A phenylalanine on a surface helix marks this site on phytanoyl-CoA dioxygenase. A proline and a leucine lie nearby, and loops rich in aspartate border the patch.

Target sequence: MNLSSNGIPIPFSPELFGPLRATSTDPLPDPVALRERLRTDGYLYLPGFLDREEVLRLRGRYFSRLPPGFLAPGTSAREGVFSGRVPDGLPEHGVPGHPAHDFVRSETFDRFLDDPRLRKLATDLLDGDARMLPRRILRHFHRGARRASRAHVDFDYMDEGSPDVVTTWIPVGDCPPQSGALVYLEGSHRLPPEAYEPLRDTTDRPDDRRQICHDLEFTARSLRRRWLWTDFAAGDVMVHVPRVIHASLDATTDAMRLSIDTRFVRQSDTPDPRWLRAWSADDGA

Starting design, a 64-residue minibinder: SKIKFYRIVSDSEKIIKKLYEELKKILEKLAKENPNLTFIIKHNGFQDYGKIKYQVLIAIEVAD

Predicted starting complex, target first:
């Protein structure tokens, strides 16, 4: 398996990669056990938590909004097969005028995320009535995309509010590593920030220290930890804590990578105000 | 122990490869002369918003 992130190859070996630990979804463990698992691992991997067909329907509804020529001829929208080129004149992803901007504001998107299973999960994990924050991000990567998500912790992007936040990450389609899946640095939520502070990459944005190193192999070896992975399927859900280090791999398959990430806080807690507005690609958060 | 990290970036692959070879020789000599010192050094190209850039990455650890 030939994996990379931001064009930097990563050897797929047991020294660098380990499996994400699954948590049963039929039935879910009780809330105390769920909270303990989240504390121990920094994440929950929930296979089949959502209905696969509902996820694939959402995938098709989004990709059917893309302009002609984005999808490969003779394939369905929900397959999401990249044609190899982005049509001329399309605004950047998530900017006004791009289909993603309207889609994250649509009734279709709202109804999908207004799922009582997600709210109950977040309520159990936060040990209190939880709400989904309005900044809900749709991420779309394809073969030849300009970048993958560098190693980071979410807390660096939401440090002006309550730290009691959980993120849900939802692959909108099947997402094996070669499709640009997330990988999680094992146990990294227990690292003090000082352990990785010198690894922060400021070259392209000198005033923005929120990004960690581009080189995931160097990061893993320097911190003496593995990248945790799985073959994600439509219907799977990840939950993770604000301080777990994670990144995405390059999308190199023809089936495009689509995912949603959302945040939950308790109703009684004050969230970072940057998360109180609908997502836009250039919203400064 | 403490770990120090260093990163050098250039648009030139040739400059980065030459720098890597020179720094590797220096680090190998330092580690031979200082048994409590270990290091990692590597170089690669990476994508930066659609542009290819090149880097040398160094981690140096001095054991207690």
């Amino acid at each position: 398996m030939n994996l990379s992130s931001n064009g930097i190859p990563i050897p797929f070996s047991p020294e660098l990669f380990g499996p994400l630990r699954a948590t049963s979804t039929d039935p879910l463990p009780d809330p105390v056990a769920l909270r303990e698992r989240l504390r121990t691992d920094g994440y929950l991997y929930l296979p089949g938590f959502l209905d696969r067909e509902e996820v694939l329907r959402l995938r098709g509804r989004y990709f059917s909004r893309l302009p002609p020529g984005f999808l490969a001829p003779g394939t369905s929208a929900r397959e999401g097969v990249f044609s190899g080129r982005v049509p001329d004149g399309l605004p950047e992803h998530g900017v006004p005028g791009h289909p993603a901007h309207d889609f994250v504001r649509s009734e279709t998107f709202d109804r999908f995320l207004d799922d009582p299973r997600l709210r109950k999960l977040a309520t159990d994990l936060l040990d209190g009535d939880a709400r989904m924050l309005p900044r809900r991000i749709l991420r779309h990567f394809h073969r030849g995309a300009r970048r993958a998500s560098r190693a980071h912790v979410d807390f660096d992007y939401m440090d002006e509010g309550s730290p009691d936040v959980v993120t849900t990450w939802i692959p909108v389609g099947d997402c094996p590593p070669q499709s640009g899946a997330l990988v999680y640095l094992e146990g990294s939520h227990r690292l003090p920030p000082e352990a990785y502070e010198p690894l922060r990459d400021t070259t392209d944005r000198p005033d923005d220290r929120r990004q960690i190193c581009h080189d995931l192999e160097f990061t893993a070896r320097s911190l003496r930890r593995r990248w945790l992975w799985t073959d994600f399927a439509a219907g799977d859900v990840m939950v993770h804590v604000p301080r777990v280090i994670h990144a995405s791999l390059d999308a190199t398959t023809d089936a495009m990578r689509l995912s949603i990430d959302t945040r939950f806080v308790r109703q009684s807690d004050t969230p970072d105000p940057r998360w109180l507005r609908a997502w836009s690609a250039d919203d400064g958060a | 122990s403490k770990i120090k990290f260093y990163r050098i970036v250039s648009d030139s692959e040739k400059i980065i490869k030459k720098l890597y070879e020179e720094l590797k020789k220096i680090l190998e000599k330092l580690a031979k002369e200082n048994p409590n010192l270990t290091f990692i050094i590597k170089h690669n190209g990476f994508q930066d918003y659609g542009k290819i850039k090149y880097q040398v990455l160094i981690a140096i650890e001095v054991a207690d």

All structures here are computed, and outcomes reflect predicted interface quality rather than measured affinity.

The binder presents three strands to that phenylalanine, target Phe218, meeting it with Phe5, Ile40, Lys42, Leu57 and Ala59. Each candidate is made from the working design, the best so far, and compared with it.

## Candidate 1: V9T

Binder Val9, on the first strand, only grazes target Thr203. With V9T, predicted binding is about the same, and valine stays. Threonine has a similar shape, and its hydroxyl finds no lasting target partner. A hydrogen bond appears elsewhere, between binder Tyr49 and target Arg205, without evident benefit.

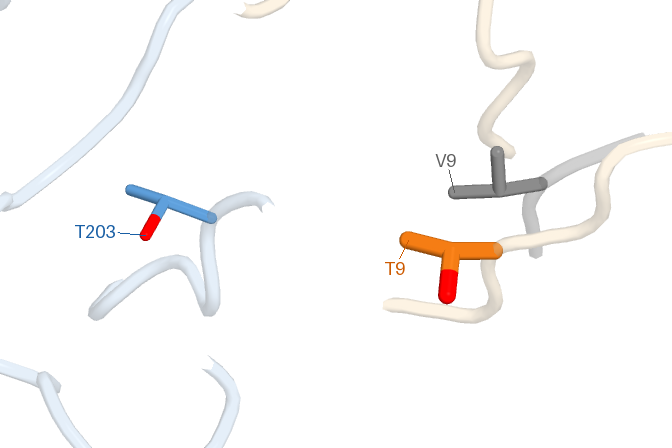
V9T beside target Thr203, with the old side chain in gray, the new one in orange and the target in blue. Here and below, any dashes link polar atoms that lie close in one sampled model; a bond that most other predictions lack is treated as absent in the text.

## Candidate 2: L57I

Binder Leu57, on the third strand, rests against target Cys213, Asp215 and Phe218. The L57I candidate is expected to be a much weaker binder and is dropped. No reliable pose emerges. Both side chains are hydrophobic and equal in size, so moving the branch closer to the backbone probably spoils the fit.

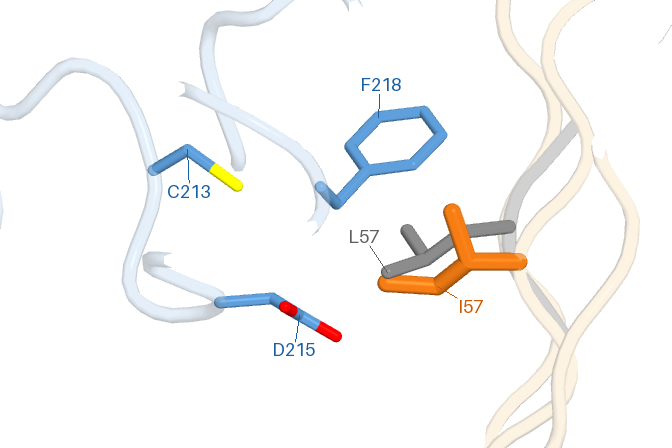
L57I with target Cys213, Asp215 and Phe218.

## Candidate 3: Q47P

Binder Gln47, on the second strand, touches target Asn6 and shares a backbone hydrogen bond with it. Q47P is expected to give a stronger binder, and it enters the working design.

Proline keeps the Asn6 contact without the hydrogen bond, while binder Lys42 loses its contact with target Phe218. These changes do not explain the gain. Perhaps the proline ring holds the backbone in a suitable shape.

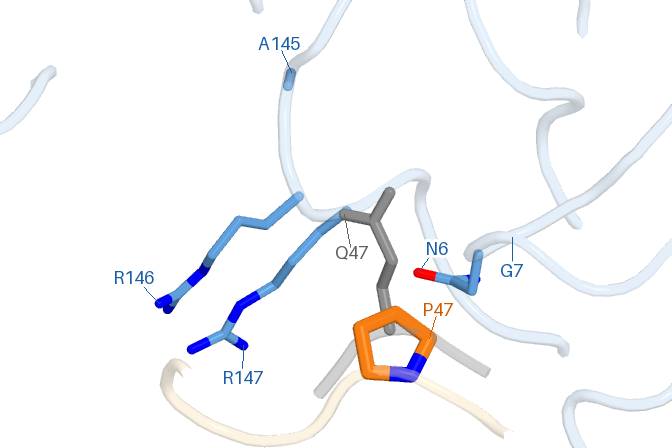
Q47P with target Asn6, Gly7, Ala145, Arg146 and Arg147.

## Candidate 4: I58K

Binder Ile58, on the third strand, has only marginal contact with target Phe218. A far weaker binder is expected from I58K, so isoleucine remains. The candidate cannot be placed with confidence. Side chains alternate faces along a strand, so position 58 probably points into the binder's own core, where a charge would be costly.

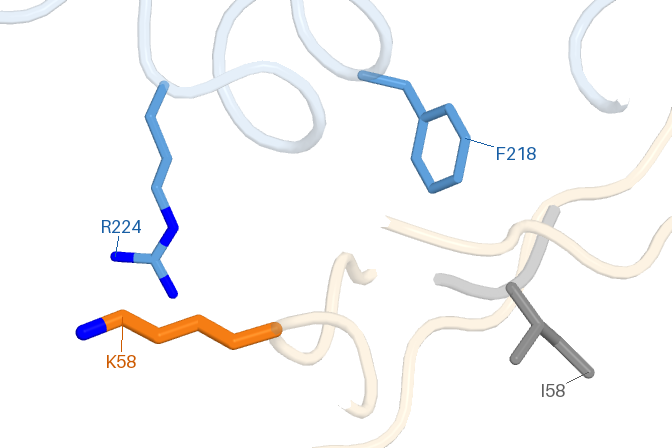
I58K laid onto the earlier design's pose, with target Phe218 and Arg224.

## Candidate 5: L57I

L57I returns, now alongside Pro47, replacing the binder leucine that meets target Cys213, Asp215 and Phe218. Again the candidate is expected to be a much weaker binder and is set aside. Its pose is uncertain, suggesting that Pro47 does not relax the shape requirement at position 57.

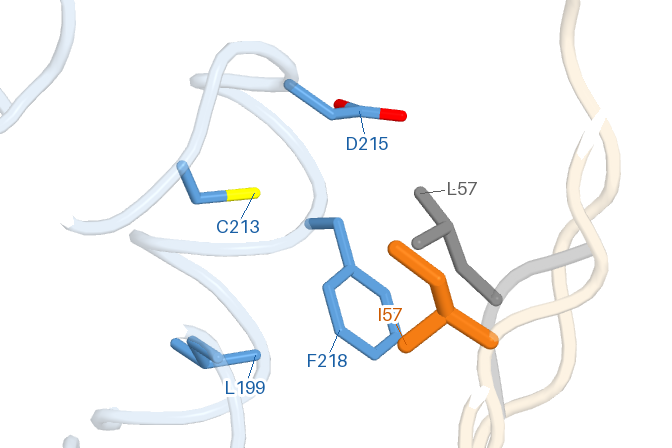
L57I with target Leu199, Cys213, Asp215 and Phe218.

## Candidate 6: D48H and L57F

D48H replaces a second-strand aspartate lying near the like charge of target Asp204. L57F enlarges the binder side chain facing target Cys213, Asp215 and Phe218. Together they are expected to make a far weaker binder, and neither is kept.

There is no dependable pose to inspect. Crowding by the rigid ring could outweigh any relief of repulsion, but the two effects cannot be separated.

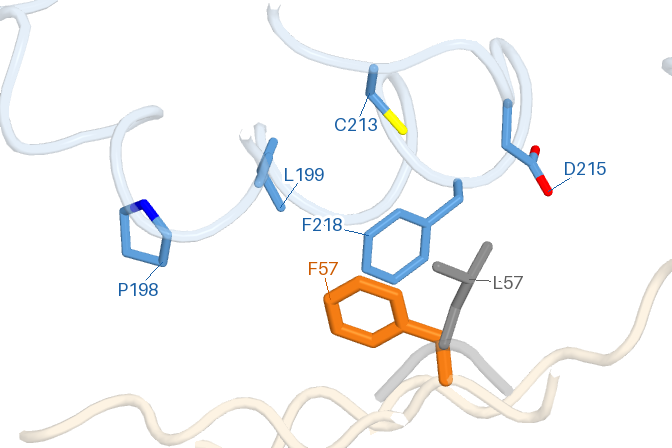
L57F with target Pro198, Leu199, Cys213, Asp215 and Phe218.

## Candidate 7: K53Y

Binder Lys53, on the third strand, brushes target Thr203. K53Y leaves expected binding essentially unchanged and is not adopted. Tyrosine finds no steady partner. Binder Arg7 loses its hydrogen bond to target Thr203, and binder Tyr49 its packing against target Arg147, so those contacts may matter little.

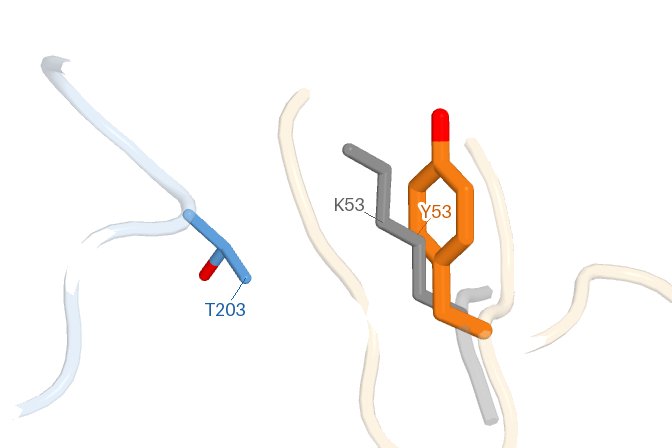
K53Y beside target Thr203.

## Candidate 8: L57A

L57A cuts the binder leucine touching target Cys213, Asp215 and Phe218 down to a methyl side chain. This is expected to be a much weaker binder, and leucine stays. No trustworthy pose results. Alanine probably leaves a gap; taken with L57I, this suggests that both reach and shape matter.

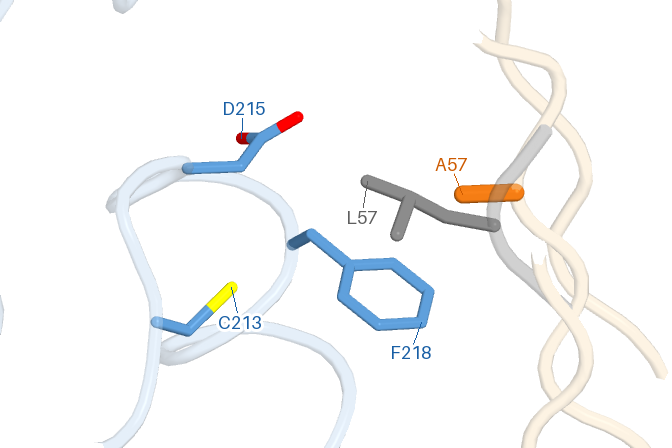
L57A with target Cys213, Asp215 and Phe218.

## Candidate 9: R7Q and I58S

R7Q replaces a first-strand arginine that forms a salt bridge with target Asp201 and a hydrogen bond with Thr203. I58S changes the binder isoleucine that scarcely reaches target Phe218. The expectation is a far weaker binder, and both mutations are discarded.

The binding mode is unresolved. Losing the charge pair, putting a small polar residue in the presumed core, or both could be responsible.

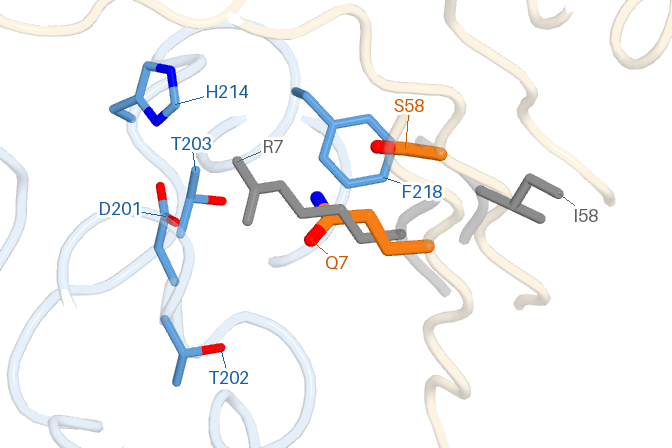
R7Q and I58S laid onto the earlier design's pose, with target Asp201, Thr202, Thr203, His214 and Phe218.

## Candidate 10: F5I and R7K

F5I and R7K both alter the first strand. In the working design, Phe5 lies against target Pro198, Leu199, Ser222 and Leu223, while Arg7 engages target Asp201 and Thr203. This candidate is expected to be a much stronger binder, and both mutations carry forward.

Binder Ile5 touches target Pro198, Leu199, Phe218 and Ser222. Binder Lys7 keeps the Asp201 salt bridge and donates hydrogen bonds to the target backbone at Leu199 and Arg200. Elsewhere, binder Ile3, Lys42 and Asp48 gain contacts with target Arg224, Phe218 and Thr203, respectively, while binder Tyr49 loses some packing. A compact hydrophobe may let the lysine settle among backbone carbonyls, though this pair alone cannot apportion credit.

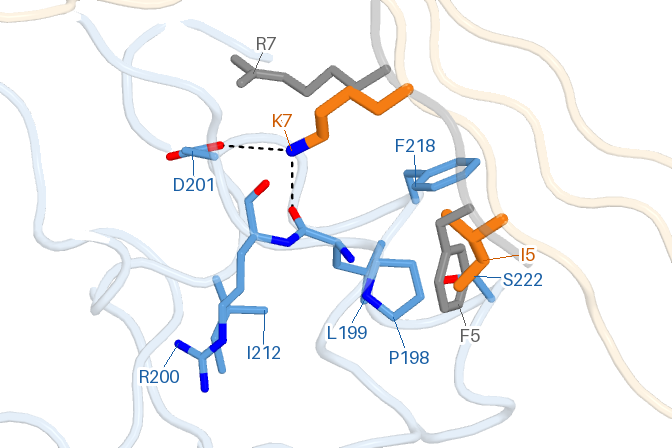
F5I and R7K with target Pro198, Leu199, Arg200, Asp201, Phe218 and Ser222.

## Candidate 11: F46L and L57F

F46L removes a second-strand ring that contacts target His214, and L57F adds one where the binder meets target Asp215 and Phe218. Expected binding is far weaker, leaving the working design as it is.

Binder Leu46 still reaches His214, and Phe57 touches target Cys213, Asp215 and Phe218. However, binder Lys51 and Lys53 lose their salt bridges to target Asp204. Both candidates containing L57F fare poorly, which casts suspicion on its bulk, although neither tests it alone.

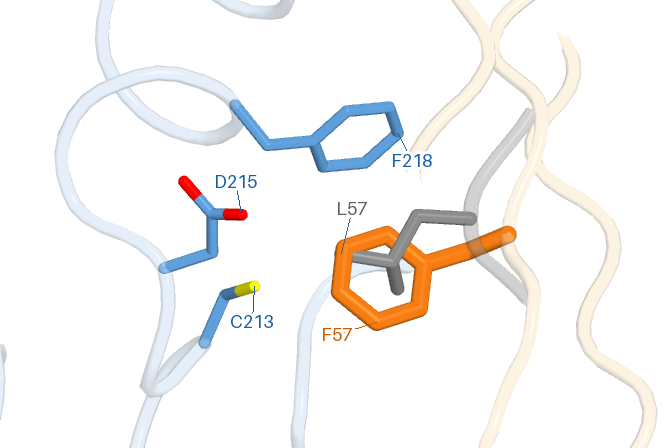
L57F with target Cys213, Asp215 and Phe218.

## Candidate 12: V9L and K51I

V9L lengthens the binder valine now touching target Thr202, while K51I replaces a third-strand lysine paired with target Asp204. The result is expected to be a much weaker binder and is not retained.

Neither new side chain holds a target contact. The pose shifts, and binder Lys7 trades its hydrogen bond to the backbone of target Leu199 for one to Thr202. The lost salt bridge is a plausible cause, but the larger leucine may contribute.

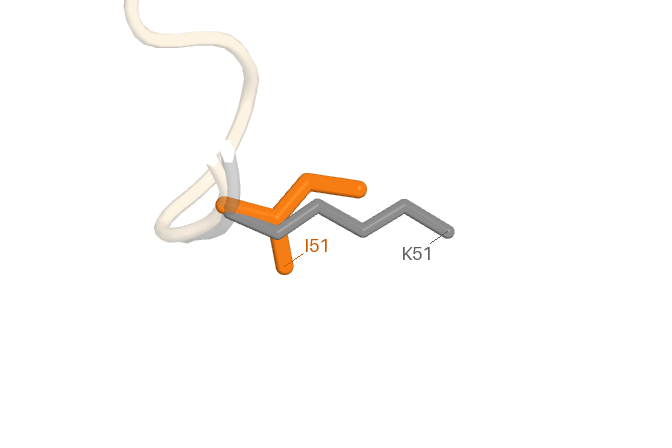
K51I with the old binder laid onto the new pose and no target residue near enough to draw.

## Candidate 13: I5F

Binder Ile5 sits against target Pro198, Leu199, Phe218 and Ser222. I5F restores the original ring while keeping Lys7. A weaker binder is expected, so isoleucine stays.

Phenylalanine touches the same residues, but binder Lys7 loses its salt bridge to target Asp201. This reversal isolates a benefit of Ile5, perhaps that of leaving its neighbor room to pair.

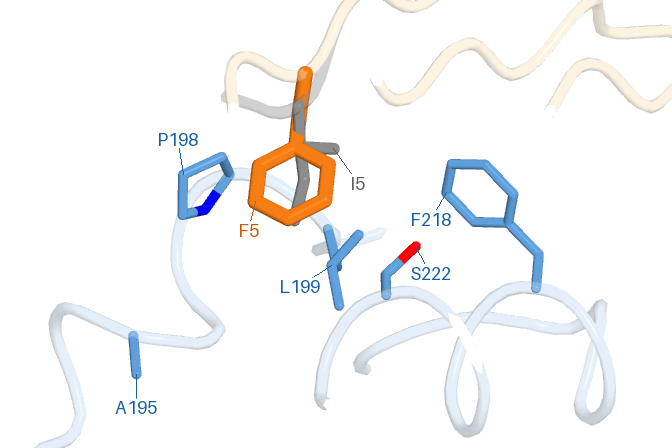
I5F with target Ala195, Pro198, Leu199, Phe218 and Ser222.

## Candidate 14: A59L

Binder Ala59, on the third strand, contacts only target Phe218. With A59L the candidate is expected to be a stronger binder, and it becomes the working design.

Leucine extends to target Arg221 and Ser222 as well, probably filling spare room along the helix. Binder Ile40 gives up its Phe218 contact, while binder Pro47 reaches target His214 and binder Asp48 gains a hydrogen bond to target Thr203.

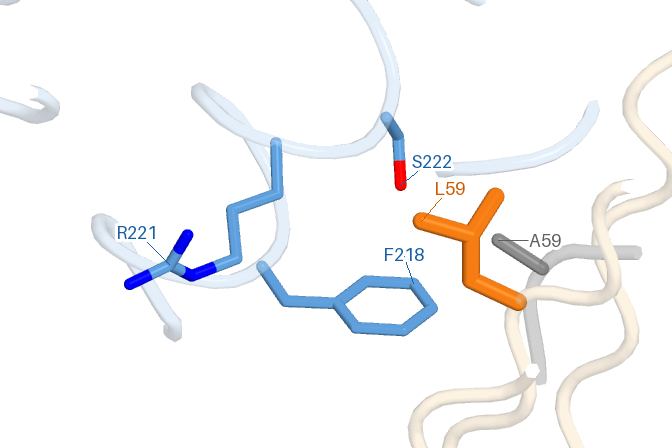
A59L with target Phe218, Arg221 and Ser222.

## What the predictions favor

The best design overall carries F5I, R7K, Q47P and A59L, and is expected to be a much stronger binder than the starting design.

Its sequence: SKIKIYKIVSDSEKIIKKLYEELKKILEKLAKENPNLTFIIKHNGFPDYGKIKYQVLILIEVAD

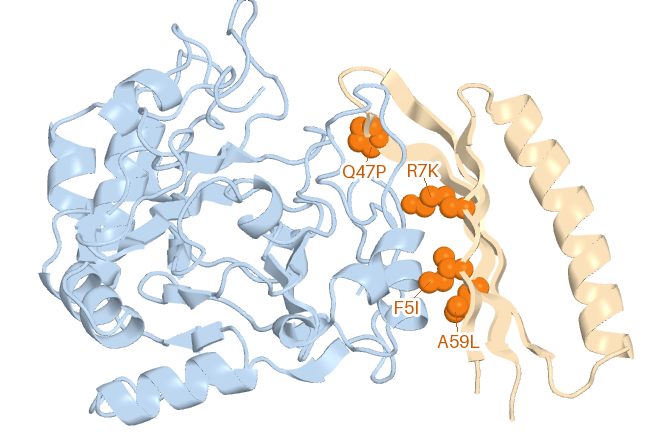
The final complex, with the target pale blue, the binder pale orange and side chains that differ from the start as orange spheres.

The predictions favor an aliphatic cluster around target Phe218: isoleucine at binder position 5 and leucines at 57 and 59. At the edge, they prefer proline to glutamine at binder position 47, beside target Asn6.

Complementary charges surround the cluster. Binder Lys7 meets target Asp201 and the nearby backbone, and binder Lys51 and Lys53 meet target Asp204, although Lys53 was replaceable in an earlier design. Binder Lys42 pairs with target Asp215 and Glu217, and binder Glu61 with target Arg224; no mutation tests these two positions.

The predictions argue against isoleucine, alanine and probably phenylalanine at binder position 57, and against restoring the ring at 5. Position 58 is best kept hydrophobic despite its minimal target contact. Removing the positive charge at 7 or 51 also looks risky, though that evidence comes only from paired mutations.